Substitutions in a nanobody designed against a Streptomyces DUF2267 protein

The starting design was a 119-residue nanobody, modelled with its CDR2 and CDR3 loops resting against a mostly helical face of a DUF2267 domain-containing protein from Streptomyces. Every structure and outcome described here was computed rather than measured.

Target sequence: MDVSLDTFLTEVTERAGYDRPQQGARAVRNVLEVLGAHLVGDDRTDLAAVLPEGCGQLLTASEPASEPLTPASFVEAVADRSDEDLAEARREIDAVLPALAAVADDALLRRLLTQLPPGHAGLFGCTDPG

Starting nanobody: QLQLVESGGGLVQPGGSLRLSCEASGSTFSLYNMAWYRQAPGKQRELVAWIRTEGYANYADSVKGRFTISRDNAKNTVYLQMNSLRPEDTAIYYCAAEPQLGDEDDDHWGKGTPVTVSS

Modelled complex:
Amino acid sequence: MDVSLDTFLTEVTERAGYDRPQQGARAVRNVLEVLGAHLVGDDRTDLAAVLPEGCGQLLTASEPASEPLTPASFVEAVADRSDEDLAEARREIDAVLPALAAVADDALLRRLLTQLPPGHAGLFGCTDPG
Amino acid sequence: QLQLVESGGGLVQPGGSLRLSCEASGSTFSLYNMAWYRQAPGKQRELVAWIRTEGYANYADSVKGRFTISRDNAKNTVYLQMNSLRPEDTAIYYCAAEPQLGDEDDDHWGKGTPVTVSS
């Protein structure tokens, strides 16, 4: 049973404390496009399948990245896409990734965290699966 | 192409009520967040209220408790019930349809309906 786009965007808006719905939409677009550029194979496809309508396409919208995604480079990449400062980019990441983690089941989330370099579990609001 | 037509504006005395309607055509209304904005002479357009596709609504502080936004997806219509109207509510009111994953540049706008609150 998939979470509706309405519910997902409301969660992002509330986590970030946004006053306007377009702020949440921008956050989702920016973060998912960067994340998708660093995921490949079945993990990206499976994530796209559980995300709300329209969000899956955001994962495939960008060309694959040539550099590893670190937590710092994640923030920089998001900031570059939207011409935002680093503080706002971090706010977007901190809203979107935990909301995404709530949609993905534990097994999928572990697979995603395995594809990313170490240090990303906290961005998803997760503890190490241990 | 989504098209939006507002109606229900007019002249009303302070303390009075008006109900604005905005009917959409040309696309799937249920996929859009809907919003009401207003613009008084010499001022910037400001957000009044907005409502997501499934009914989550939010309001500007200046209208909370007095205005209610609602939508009827079967009729492709969003409403703004305006109670306890004040002279400072005088403005042209615009309906907007906002794609859920779009930015402000992707919004569709109506032509506006004037509301005057005056003795």

Numbering runs sequentially along each chain and follows no antibody scheme. In CDR2, Trp50 lay against target Pro21, Arg52 reached across target Asp6, Leu9, Thr10 and Thr13, and Tyr56 rested on target Thr10. In CDR3, Gln100 and Leu101 covered target Leu5 and Leu9, Asp103 formed a salt bridge with target Arg29, and Glu98, Glu104 and Asp107 gathered around target Gln22.

Mutant 1. Two substitutions were made, Thr53 to Gly in CDR2 and Glu104 to Gly in CDR3, and the predicted outcome for binding was an improvement. Position 53 gave up its side-chain hydrogen bond to target Asp6 but kept the backbone one, while position 104 left target Gln22. Binder Asp107 also lost its bond to Gln22, but binder Trp50 and Tyr56 gained contact with target Arg20 and Glu14, respectively. Smaller residues may have let the loops settle differently, though neither substitution could be credited alone. This mutant became the incumbent, the design to beat.

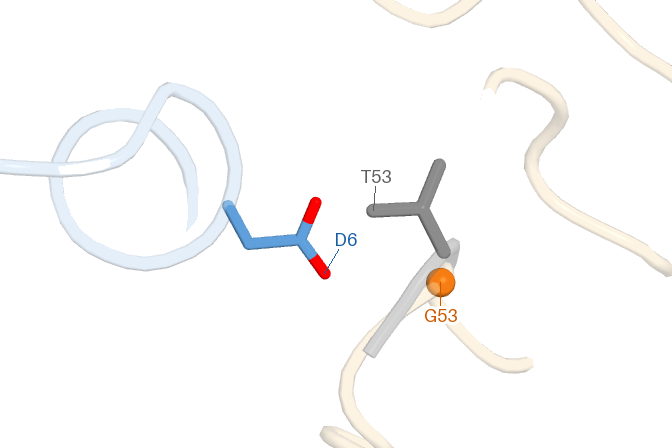
Thr53 to Gly beside target Asp6, with the old side chain in gray, the new residue in orange and the target in blue. In every panel, a dashed line is a polar contact in that particular model; the discussion ignores those that don't recur across predictions.

Mutant 2. Arg52 to Val in CDR2, together with Asp103 to Glu in CDR3, brought a large predicted loss in complex formation. Arg52 had lain along target Asp6 and Leu9, hydrogen bonding to Thr10, Thr13 and the Leu9 backbone, whereas binder Asp103 by then only grazed target Arg29. The mutant could not be placed reliably on the target. Valine has neither arginine's reach nor its hydrogen-bond donors, which made it the likelier cause, although the pair was not separated.

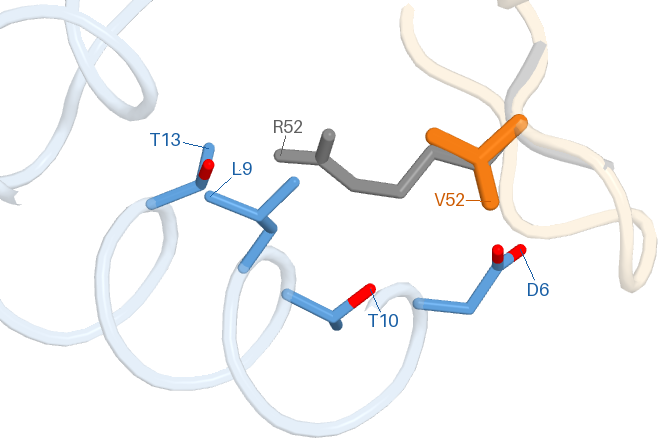
Arg52 to Val, laid onto the earlier pose, with target Asp6, Leu9, Thr10 and Thr13.

Mutant 3. With Tyr56 to Asn in CDR2 and Leu101 to Val in CDR3, the nanobody was expected to bind far less readily than the incumbent. The tyrosine had covered target Thr10, Thr13 and Glu14. The leucine had nestled among target Leu5, Ala25, Val28 and Gly54, with its backbone bonded to Arg29. No dependable arrangement emerged. Both substitutions shortened a packed side chain, so either or both could have been responsible.

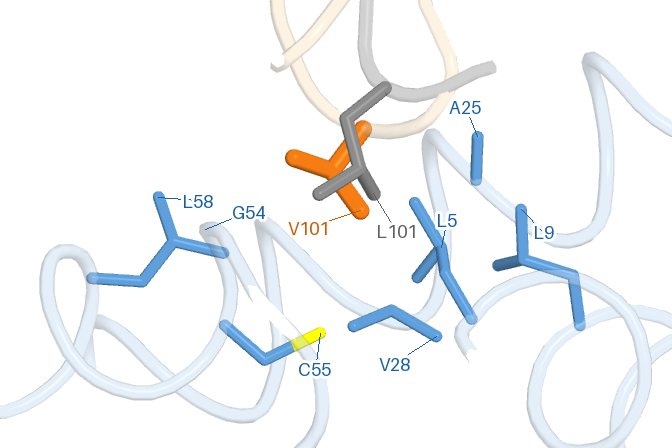
Leu101 to Val among target residues including Leu5, Ala25, Val28 and Gly54.

Mutant 4. Tyr56 to Trp appeared to impair predicted binding severely. Where tyrosine had fitted against target Thr10, Thr13 and Glu14, tryptophan gave no convincing complex. An aromatic ring alone was apparently insufficient, perhaps because the larger indole did not suit this stretch of helix. The incumbent stayed.

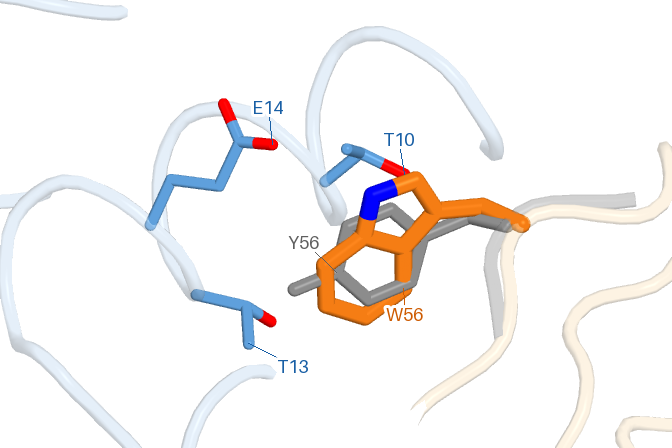
Tyr56 to Trp, superimposed on the earlier pose, with target Thr10, Thr13 and Glu14.

Mutant 5. Set against the incumbent, the CDR2 mutant Asn58 to Lys was predicted to bind tighter. Asparagine had hardly reached the target loop at Tyr18 and Asp19. Lysine hydrogen bonded to the Tyr18 backbone and formed a salt bridge with Asp19, so its length and positive charge plausibly explained the gain. Binder Tyr56 also acquired a hydrogen bond to target Glu14. Lys58 was carried forward with the two glycines.

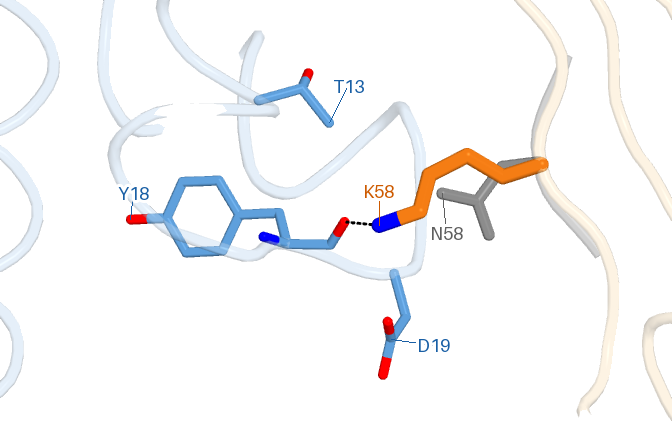
Asn58 to Lys with target Thr13, Tyr18 and Asp19.

Mutant 6. The substitution was Gln100 to Pro in CDR3, and the computed outcome for binding was a steep decline. Glutamine had leaned on target Leu5 and hydrogen bonded to Asp6. With proline, the nanobody's placement became uncertain. Proline cannot make that side-chain bond and also restricts the backbone, and either effect might have unsettled the loop.

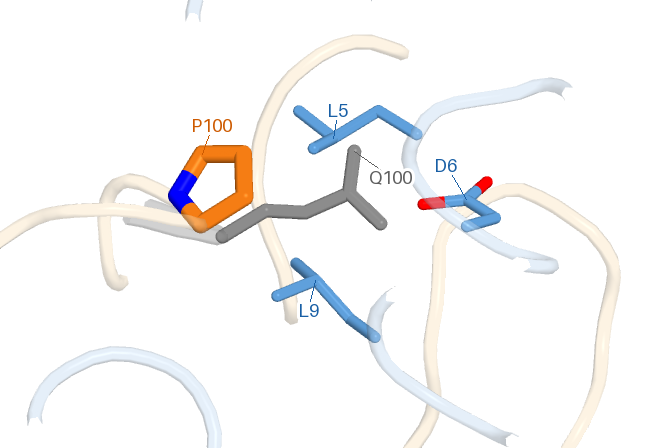
Gln100 to Pro with target Leu5, Asp6 and Leu9.

Mutant 7. For Tyr56 to Gln, the modelled consequence was a large loss in complex formation. The incumbent's tyrosine both lay across target Thr10, Thr13 and Glu14 and hydrogen bonded to Glu14, while the mutant yielded no trustworthy pose. Glutamine can form hydrogen bonds too, so what it lacked was probably the broad, flat ring.

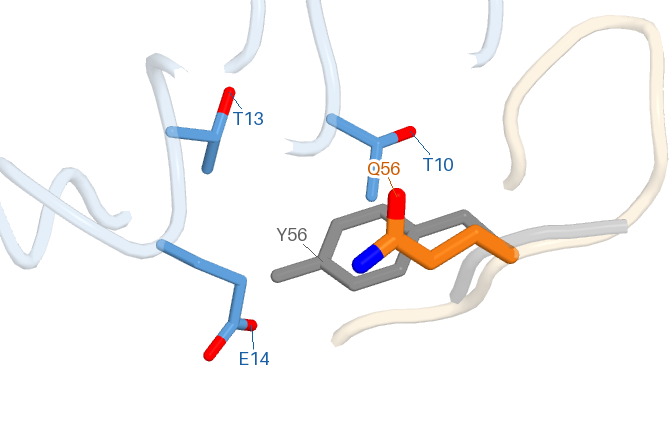
Tyr56 to Gln, laid onto the earlier pose, with target Thr10, Thr13 and Glu14.

Mutant 8. Carrying Arg52 to Gln, the nanobody was predicted to bind much less readily. Arginine's hydrogen bonds to target Leu9, Thr10 and Thr13 gave way to a complex too uncertain to interpret. This single substitution showed that position 52 mattered in itself. A shorter, neutral side chain presumably could neither span those partners nor complement the nearby target Asp6.

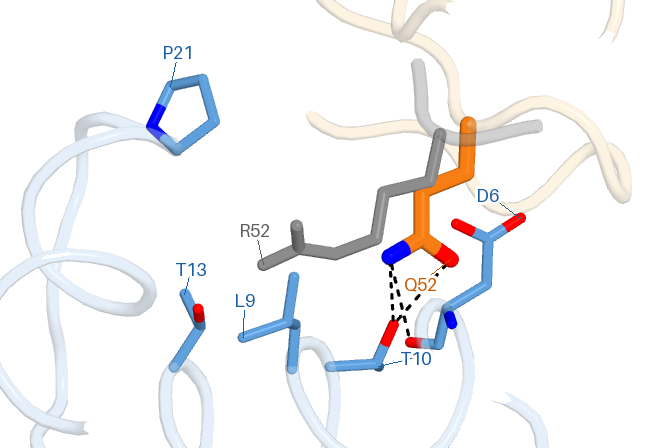
Arg52 to Gln with target Asp6, Leu9, Thr10, Thr13 and Pro21.

Mutant 9. Tyr56 to Met appeared to weaken modelled binding greatly, and no reliable placement was found. Methionine is hydrophobic, but it offers neither a rigid ring to lay over target Thr10 and Thr13 nor a hydroxyl for Glu14, which may be why it could not stand in. Mutant 5 remained the incumbent.

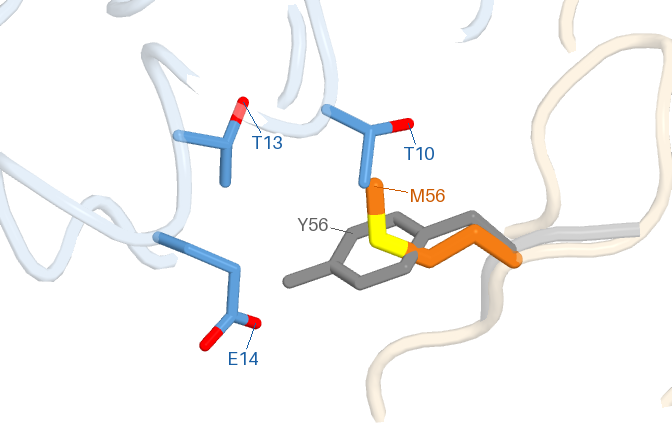
Tyr56 to Met, superimposed on the earlier pose, with target Thr10, Thr13 and Glu14.

Mutant 10. Compared with the incumbent, the CDR3 mutant Glu98 to Ile was expected to bind tighter. Glutamate's hydrogen bond to target Gln22 was exchanged for packing against both Pro21 and Gln22. Binder Asn33, in CDR1, also met Pro21, and binder Asp107 recovered its bond to Gln22. A nonpolar side chain probably suited the proline ring better than a carboxylate did. This mutant became the incumbent.

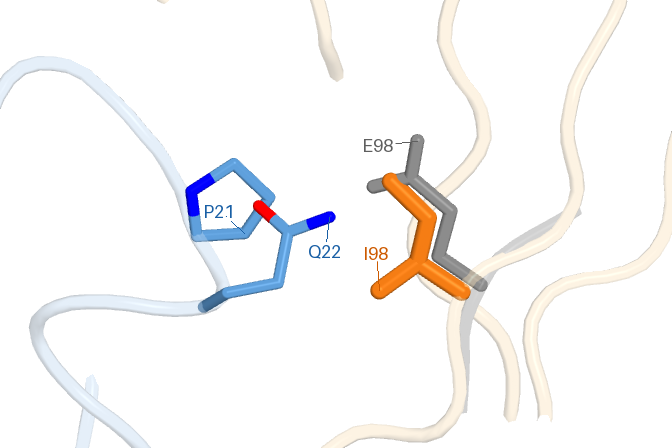
Glu98 to Ile with target Pro21 and Gln22.

Mutant 11. The substitution Gly104 to Thr was made in CDR3, and the predicted outcome for binding was essentially no change. Glycine had only brushed target Gln22, and threonine made no lasting contact, which suggested that this position had little to contribute directly. Gly104 was retained.

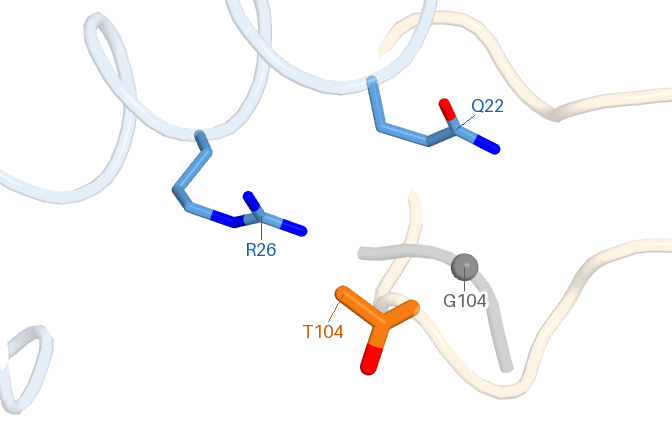
Gly104 to Thr with target Gln22 and Arg26.

Mutant 12. Arg52 to Thr combined with Tyr56 to Gln brought a large computed loss in complex formation. Threonine merely skimmed target Asp6 and Thr10, with none of arginine's hydrogen bonds. Glutamine touched and bonded to target Thr10 but left Thr13 and Glu14. The salt bridge from binder Lys58 to target Asp19 also disappeared. New contacts from binder Leu101 to target Cys55 and Leu58 evidently did not make up for these losses in CDR2.

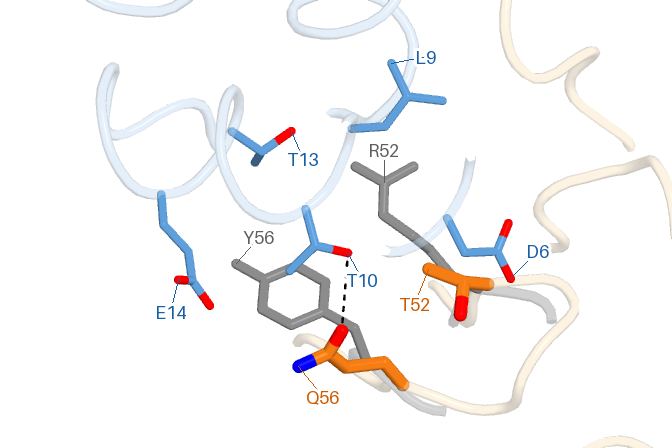
Arg52 to Thr and Tyr56 to Gln with target Asp6, Leu9, Thr10, Thr13 and Glu14.

Mutant 13. Given Tyr56 to Gln alone, this time alongside Ile98, the nanobody was predicted to bind less readily. Glutamine kept contact with target Thr10 and a hydrogen bond to Glu14, but no longer packed against Thr13 or Glu14, and binder Lys58 lost its salt bridge. The Glu14 bond thus seemed insufficient without the ring. The decline was milder than in mutant 12, implying that replacing Arg52 had added a cost there.

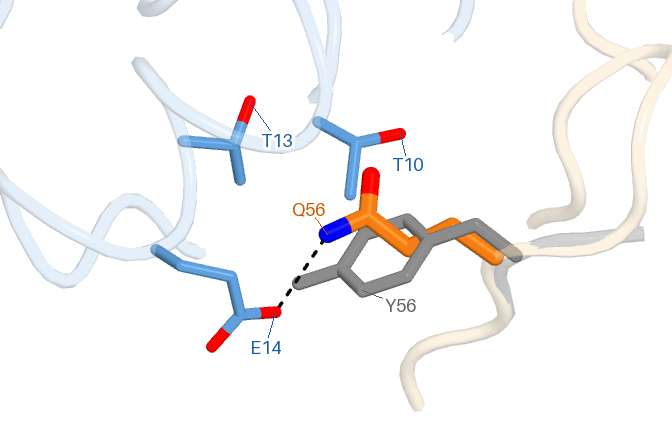
Tyr56 to Gln with target Thr10, Thr13 and Glu14.

Mutant 14. Tyr56 to Asp appeared to impair predicted binding sharply. Of tyrosine's contacts, only a faint touch on target Thr10 remained. Binder Asn33, Glu54 and Lys58 also lost their respective interactions with target Pro21, Ser4 and Asp19. Aspartate was probably too short to cover the helix, and its charge may have been unwelcome near target Glu14.

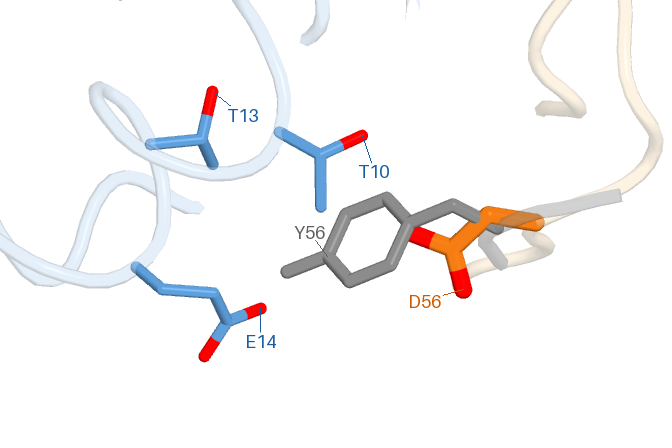
Tyr56 to Asp with target Thr10, Thr13 and Glu14.

Mutant 15. The Ile98 to Leu mutant and the incumbent were computed to bind about equally. Leucine still rested on target Pro21, although its packing against Gln22 lapsed, as did binder Asn33's against Pro21. Nonpolar contact between position 98 and the proline therefore seemed more important than the exact branching. Ile98 stayed.

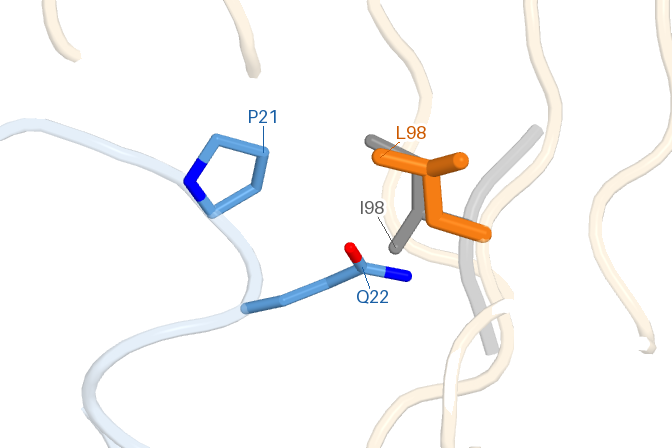
Ile98 to Leu with target Pro21 and Gln22.

Mutant 16. The substitution was Trp50 to Glu in CDR2, and the predicted outcome for binding was a steep decline. Tryptophan had lain against target Arg20 and Pro21 and hydrogen bonded to the Asp19 backbone. The mutant had no well-defined position on the target. Glutamate lacks the indole's broad surface and its hydrogen-bond donor, a likely reason for the loss.

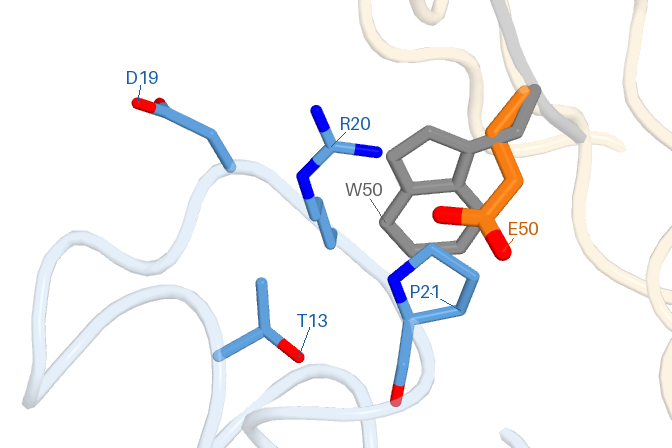
Trp50 to Glu, laid onto the earlier pose, with target Thr13, Asp19, Arg20 and Pro21.

The best design of the series was mutant 10, which carried Thr53 to Gly, Asn58 to Lys, Glu98 to Ile and Glu104 to Gly. It was predicted to bind far better than the starting nanobody, and its interface was modelled with confidence.

Final nanobody: QLQLVESGGGLVQPGGSLRLSCEASGSTFSLYNMAWYRQAPGKQRELVAWIRGEGYAKYADSVKGRFTISRDNAKNTVYLQMNSLRPEDTAIYYCAAIPQLGDGDDDHWGKGTPVTVSS

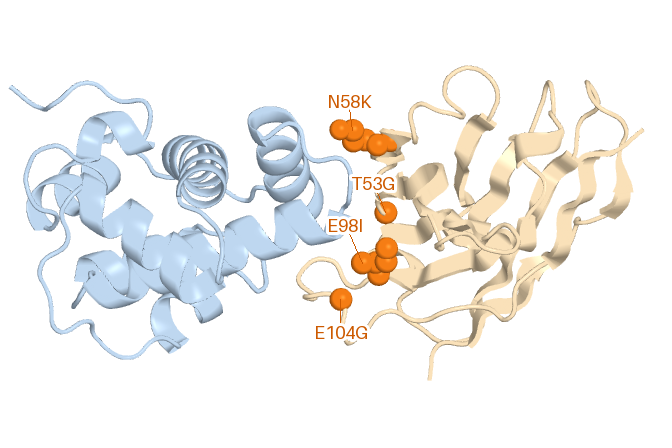
The whole final complex, with the target in pale blue, the nanobody in pale orange and the side chains that differ from the start as orange spheres.

The predictions favored a binder anchored through CDR2. That meant tryptophan at 50 against target Arg20 and Pro21, arginine at 52 bonding along the helix from Leu9 to Thr13, and tyrosine at 56 over Thr10, Thr13 and Glu14. They also favored a long, positive side chain at binder position 58 to reach target Asp19, and an aliphatic one at 98 to meet Pro21. Binder Gln100 and Leu101 held the patch around target Leu5, although the leucine was only ever replaced as part of a pair. Glycines at 53 and 104 were favored together, and threonine served about as well at 104. The choices to avoid were shorter side chains at 52, any of the tested replacements for Tyr56, proline at 100, and acidic residues at 50, 56 or 98.